Mutations in an antibody Fv modelled against a Bacteroidota endonuclease

The Fv covered a mixed surface of a Bacteroidota endonuclease: a charged loop rich in aspartate, phenylalanines on neighbouring strands, and one side of a helix. All structures and binding effects described here were predicted by computation rather than measured.

Target sequence: MDIFVYILFSIKDDDRFEFGFASDLETRIKAHNQGLSPLTKNFRPWKLFATKKVETRSQAAIMVKDLRRMKSKDGMVIYMLQNDFVVSKE

Starting Fv: VH: QVQLQQSGADLVRPGASVKLSCTASGFEFTDFSMHWVKQRPEQGLEWIGRIYPGNGDTKYAPKFQDKATLTADTSSNTAYLQLSSLTSEDTAVYYCGRPSSLNSWGQGTTLTVSS VL: DIVMTQSQKLMSTSVGDRVSITCKASQIVYFFVAWYQQKPGQSPKPLIYLAFFRHTGVPDRFTGSGSGTDFTLTINNVQSDDLADYFCLQHSDDVNTFGAGTKLELK

Computed backbone of the complex, before any changes:
């Protein structure tokens, strides 16, 4: 089963990003957009910005922690590029 | 439904100051930045600055650093743009908005600076 | 300040054409570019977020592309309703900058 680290952006505020991981991206994004998370519900709707396929949950958790520590949009993007994230084209 | 309602058209004299308002509804006012944009006739859009109403943090474009002051009143969900030392160059339509958000621009306020 | 240059101030087109409107940043802005449409007497209307993503309700004949410094808004199968001014905006740093705009008109 594939595990994906994901980056979402808020359609209401495209300077606002959320990070997580899931094996089923579509279901996870739907859950955020249904308001099931207190941290994300006020900035709905959320859209997929980028993903990275990883092999283990431990790898995914480390990457999410690293992304959450970024202090700037520039830092987030640099991390994405250094770790071969795929930007969504939809 | 998100709405940004701006104050009505204003006519002011050179050298005066003016305070334009933008009242927000349909979203949590303190969760988002509020941006201000100037548009002169047949000119492009100029970003003036933004404020985070939740903590009062502001940033200004260098051109507007000494011209504009942004404030917000969280009790009335209203953002303000104060323009000082008005000249004919300040005659424009002023928009409040949240660039990148759905339908998050105000209708604009026409300011006319005339002797 | 990051300067956003829209080199074409005016573009003439015909219904059904494909049009590409460009915007060049004076330094790297990564993906932090938005596009807006404005018709006379109206507030600007958002079209594209983060270089690529269409705003809700924007027809899929509008596409955004580019990264880094070179960005393009492409309009496929131009309709008469698409005749408007188009602006890019960068929001990479905390000081935002608009391009000067490109007017799209019918031949």
């Amino acid at each position: 089963m594939d595990i994906f680290v994901y980056i979402l952006f808020s359609i209401k505020d495209d300077d606002r990003f959320e990070f997580g991981f899931a094996s089923d991206l579509e279901t996870r994004i739907k859950a955020h957009n249904q308001g099931l998370s207190p941290l994300t519900k006020n900035f709905r709707p959320w859209k997929l910005f980028a993903t990275k396929k990883v092999e283990t949950r431990s790898q995914a958790a480390i990457m999410v922690k690293d992304l959450r520590r970024m202090k700037s949009k520039d830092g987030m993007v640099i991390y994405m590029l250094q770790n071969d994230f795929v930007v969504s084209k939809e | 439904q998100v709405q940004l309602q701006q104050s009505g058209a204003d006519l002011v004299r050179p050298g005066a100051s003016v305070k334009l308002s933008c009242t927000a509804s349909g979203f949590e006012f303190t969760d988002f930045s509020m941006h201000w944009v100037k548009q002169r006739p047949e000119q492009g859009l100029e970003w003036i600055g933004r404020i985070y109403p939740g903590n009062g943090d502001t940033k200004y474009a260098p051109k507007f650093q000494d011209k504009a002051t942004l404030t917000a009143d969280t009790s009335s969900n209203t953002a303000y743009l104060q323009l000082s030392s008005l000249t004919s160059e300040d005659t424009a339509v002023y928009y409040c908005g949240r660039p990148s958000s759905l339908n998050s621009w105000g209708q604009g306020t026409t300011l006319t600076v005339s002797s | 300040d990051i300067v956003m240059t829209q080199s074409q101030k005016l573009m003439s087109t015909s219904v059904g054409d494909r049009v590409s409107i460009t915007c060049k940043a004076s330094q790297i802005v990564y993906f932090f570019v938005a596009w807006y449409q404005q018709k006379p007497g109206q507030s600007p209307k958002p079209l594209i977020y983060l270089a690529f993503f269409r705003h809700t309700g924007v027809p899929d004949r509008f596409t955004g592309s580019g990264s880094g410094t070179d960005f393009t808004l492409t309009i496929n199968n131009v309709q008469s309703d698409d005749l408007a001014d188009y602006f890019c905006l960068q929001h990479s740093d905390d000081v935002n900058t608009f391009g000067a705009g490109t007017k799209l008109e019918l031949k």

Numbering is sequential along each chain. Binder residues are marked VH or VL, and unmarked residues belong to the target. Initially, VH met the K12–R16 stretch and F43, while VL laid mostly aromatic side chains over the strands and helix.

(1) VL H91->K left predicted affinity about the same. Histidine had packed against D14 and hydrogen-bonded to D15, whereas lysine formed salt bridges with both. VL L50 lost contact with D14, which may have offset the charge pairing. The mutation was not kept.

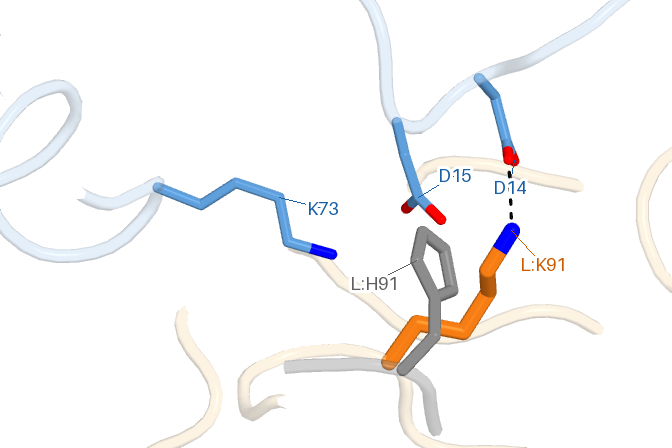
VL H91->K near D14, D15 and K73, with the old side chain gray, the new one orange and target residues blue. Throughout, dashed lines are the polar contacts of just the one model drawn; some don't hold up in repeat predictions, and the text doesn't count them.

(2) With VH P99->T, predicted affinity increased. The CDR-H3 proline had only grazed D14; threonine packed against D13, and VH N103 gained a hydrogen bond to the K12 backbone. Removing the proline ring may have let the two loops fit more closely. This mutant became the baseline.

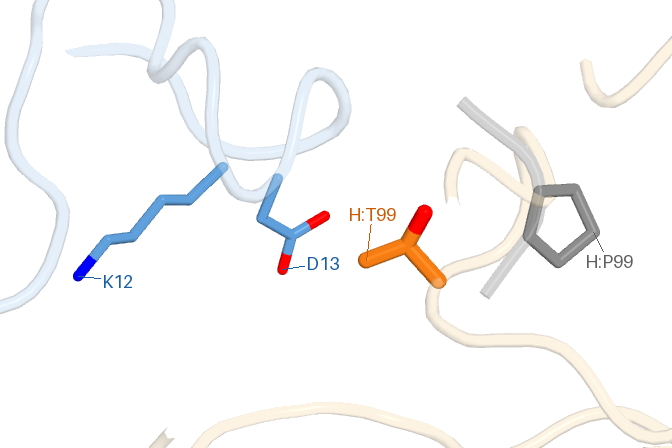
VH P99->T near K12 and D13, with the old binder laid onto the new pose.

(3) Combining VH D31->P, VH S100->R and VL Y49->L decreased predicted affinity. Proline preserved the contacts with R16 and F43. Arginine replaced a hydrogen bond to D15 with a salt bridge but approached the positive K73, and leucine gave up the tyrosine's packing on F9 and D14. Either repulsion or lost packing could have been responsible.

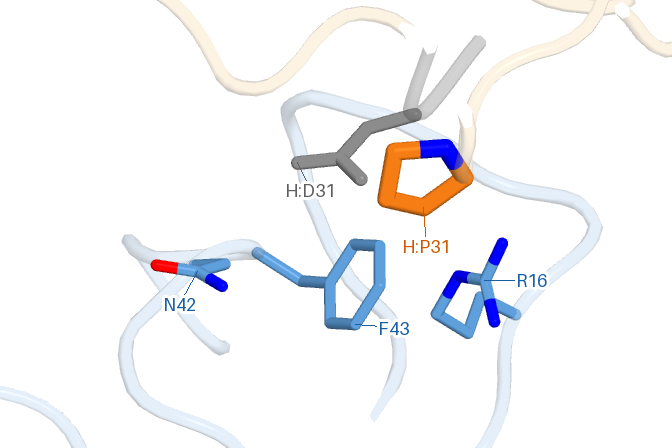
VH D31->P beside R16, N42 and F43.

(4) VH F32->Y decreased predicted affinity. Both rings lay against K12, D13 and F43, so local contacts did not explain the result. Elsewhere, VL Y30 reached L81, while VL H91 lost its hydrogen bond to D15.

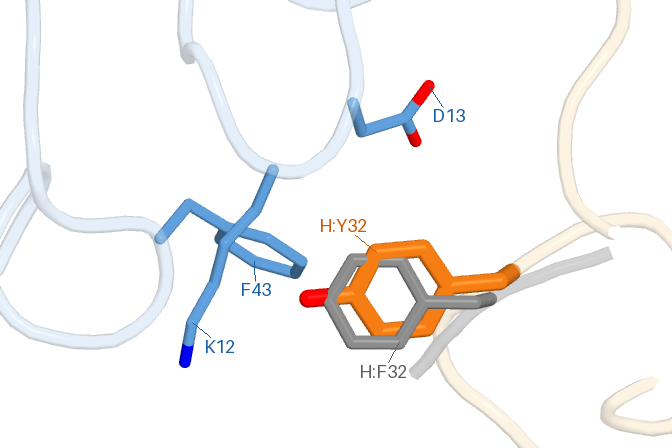
VH F32->Y against K12, D13 and F43.

(5) A large decrease in predicted affinity followed VH N103->D, VL Y49->F and VL L50->M. Aspartate lost the asparagine's bond to the K12 backbone, perhaps because its side chain lacks a hydrogen-bond donor. Phenylalanine touched I11 in place of F9 and D14, while methionine kept the leucine's partners. The individual effects were not separated.

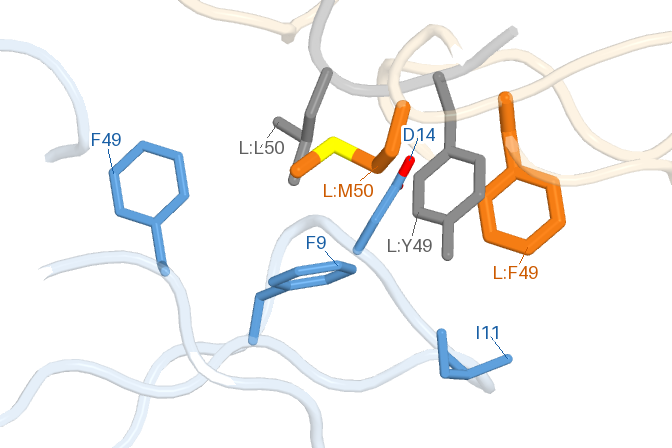
VL L50->M and VL Y49->F among F9, I11, D14 and F49.

(6) VH F32->R, VL F32->D and VL F53->L together decreased predicted affinity sharply. The mutant could not be placed reliably on the target, leaving its contacts unknown. The three rings had covered the charged loop, the helix and F9, respectively, so the loss of several packing surfaces was a plausible cause.

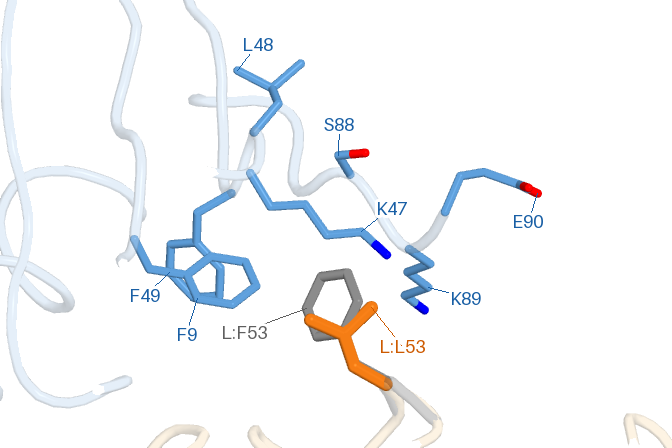
VL F53->L near F9, K47, F49 and E90, with the mutant laid onto the earlier pose.

(7) The mutant carrying VH Y52->N, VL F31->Y and VL H91->K showed increased predicted affinity. VH position 52 had no persistent contact before or after, and the new tyrosine retained packing on F49, V77 and V87. Lysine again paired with D14 and D15, though close to K73. Since lysine alone had been neutral earlier, the gain could not be assigned to one mutation. All three entered the baseline.

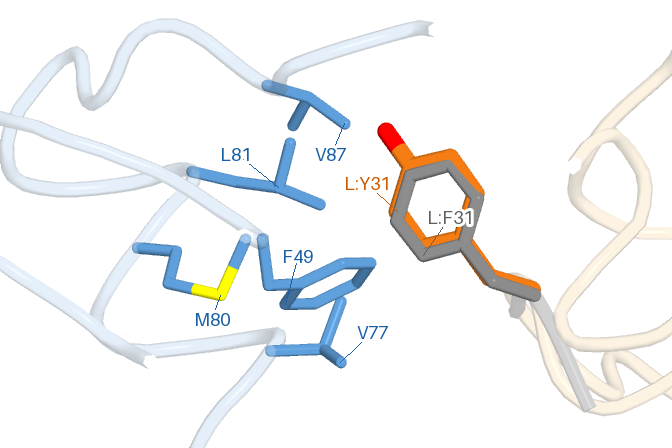
VL F31->Y beside F49, V77 and V87.

(8) VH F32->Y, repeated on this baseline, left predicted affinity essentially unchanged and was not retained. Packing on K12, D13 and F43 persisted. The added hydroxyl thus offered no benefit in either background.

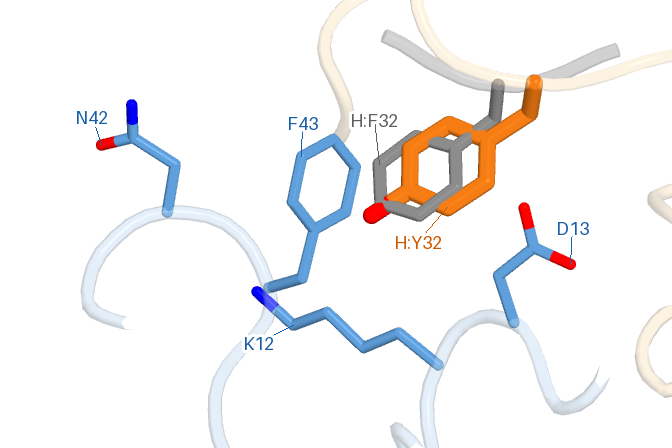
VH F32->Y with K12, D13, N42 and F43.

(9) VL L50->A produced a large decrease in predicted affinity. Leucine had rested against F9, D14 and F49, whereas alanine scarcely reached D14, and VH S101 lost its hydrogen bond to that residue. A methyl group was probably too small to cover the two target rings.

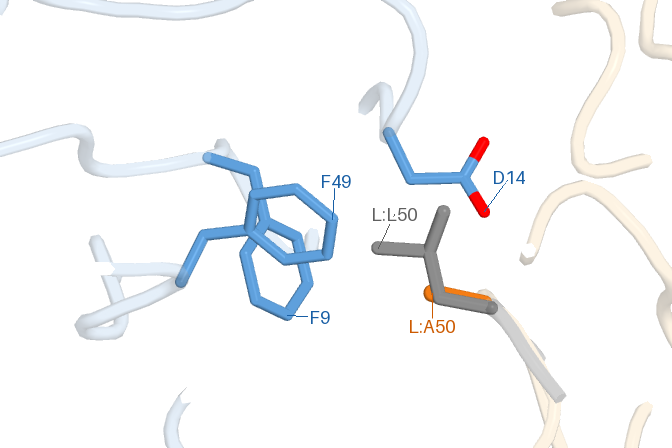
VL L50->A facing F9, D14 and F49.

(10) With VH S101->R, VL F52->S and VL F53->A, predicted affinity decreased greatly. Arginine exchanged the serine's hydrogen bond to D14 for one to the I11 backbone. VL position 52 lost its packing on V87 and K89, and VL position 53 its packing on F9, K47, F49 and E90. Uncovering the strands or crowding the charged loop may have caused the decrease.

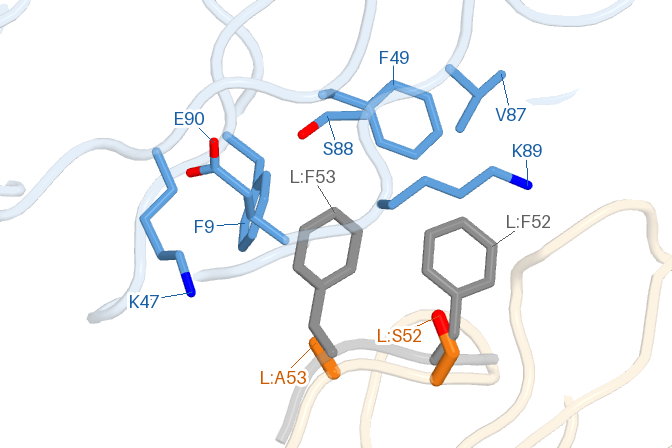
VL F53->A and VL F52->S near F9, K47, F49, V87 and E90.

(11) VH F32->W strongly decreased predicted affinity. Tryptophan kept the same three partners, and CDR-H3 gained hydrogen bonds, but VL K91 lost its salt bridge to D15 and VL Y49 its packing on D14. The bulkier ring may have shifted how the Fv sat.

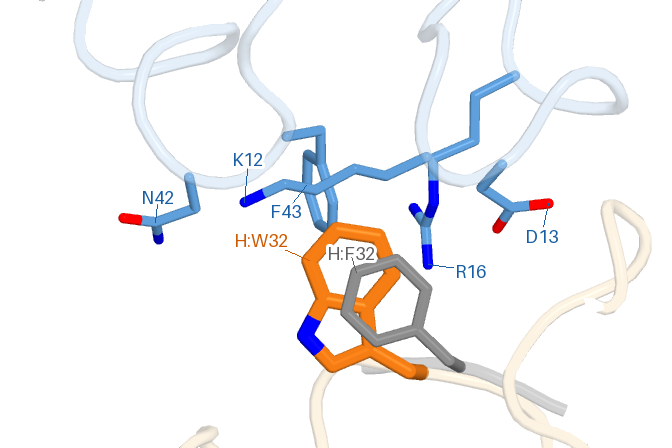
VH F32->W among K12, D13, R16 and F43.

(12) Pairing VL Y49->H with VL F52->S increased predicted affinity. The framework histidine retained packing on F9 and D14, added I11 and hydrogen-bonded to D14. Serine relinquished V87 and K89, while CDR-H3 traded hydrogen bonds to D14 and D15 for others to K12 and D13. A better fit around the charged loop may have outweighed the lost ring, although neither mutation was tested alone. Both joined the baseline.

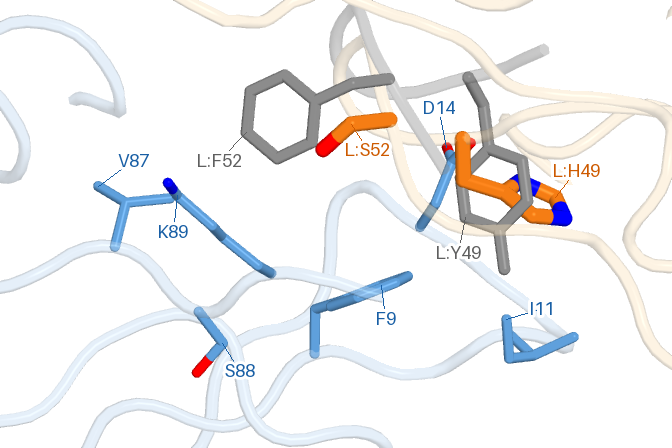
VL Y49->H and VL F52->S near F9, I11, D14, V87 and K89.

(13) VH F32->I with VL L50->R gave a steep decrease in predicted affinity. No dependable model of the complex emerged. The earlier contacts suggested that isoleucine removed a flat surface from F43, while arginine brought charge to the nonpolar patch of F9, F17 and F49.

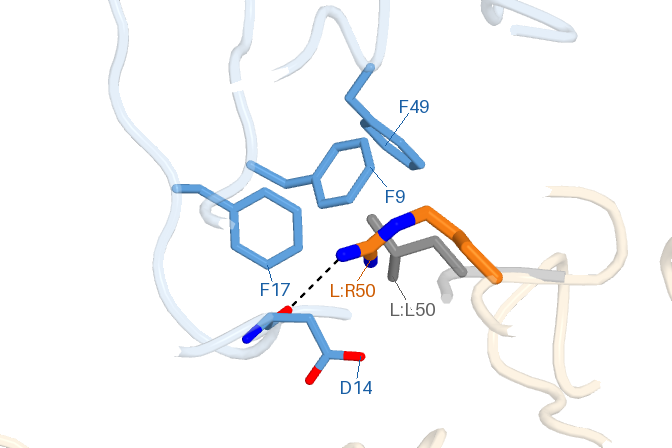
VL L50->R with F9, D14, F17 and F49.

(14) After VL L50->V and VL K91->W, predicted affinity decreased greatly. The shorter valine kept F9 and F49 but no longer reached F17. Tryptophan packed against K73 and forfeited the salt bridge to D14, and VH T99 lost its hold on K12. Both mutations may have contributed.

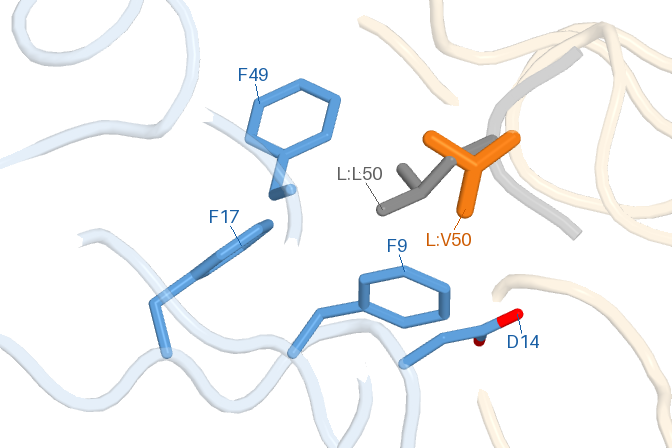
VL L50->V beside F9, D14, F17 and F49.

(15) VH S101->W, VL T56->R and VL S92->R sharply decreased predicted affinity. Tryptophan replaced the serine's hydrogen bonds to the backbone of I11, D13 and D14 with packing on D14. VL position 56 went from marginal contact to none that lasted. VL R92 turned a hydrogen bond with D74 into a salt bridge, which apparently could not compensate.

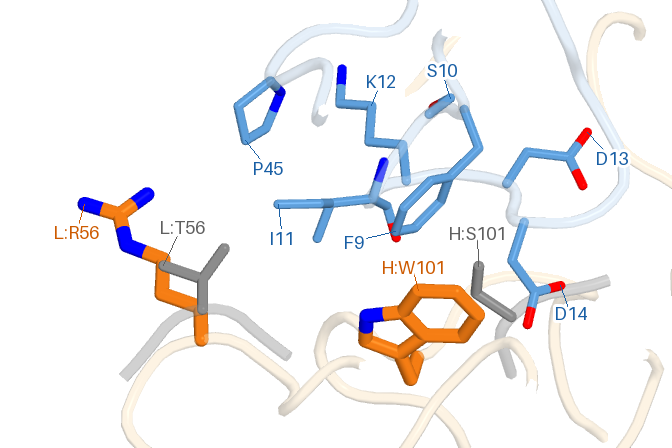
VH S101->W and VL T56->R near I11, D13, D14 and P45.

Mutant 12 was the best design overall, with a large increase in predicted affinity over the start and a confidently modelled interface. It carried VH Y52->N, VH P99->T, VL F31->Y, VL Y49->H, VL F52->S and VL H91->K.

Final Fv: VH: QVQLQQSGADLVRPGASVKLSCTASGFEFTDFSMHWVKQRPEQGLEWIGRINPGNGDTKYAPKFQDKATLTADTSSNTAYLQLSSLTSEDTAVYYCGRTSSLNSWGQGTTLTVSS VL: DIVMTQSQKLMSTSVGDRVSITCKASQIVYYFVAWYQQKPGQSPKPLIHLASFRHTGVPDRFTGSGSGTDFTLTINNVQSDDLADYFCLQKSDDVNTFGAGTKLELK

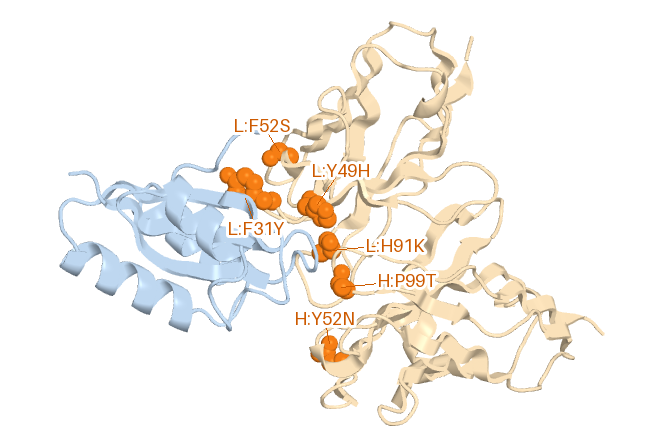
The final complex, with the target pale blue, the binder pale orange and side chains differing from the start as orange spheres.

At the target's charged loop, the predictions favored compact hydrogen-bonding residues: VH T99, VH S100, VH S101 and VH N103, largely addressing its backbone, with VL H49 and the positive VL K91 engaging D14. Of these, only VH T99 gave a gain in isolation. Over the strands and helix, they favored nonpolar cover, with leucine at VL 50 and aromatic rings retained at VL 30–32 and VL 53; the ring at VL 52 appeared dispensable. At VH 32, nothing tried surpassed phenylalanine.

The clearest changes to avoid were shrinking VL L50 to alanine and enlarging VH F32 to tryptophan. Combined mutants also argued against bulky residues at VH 100 and VH 101 and against removing VL F53. An added salt bridge did not by itself ensure higher predicted affinity.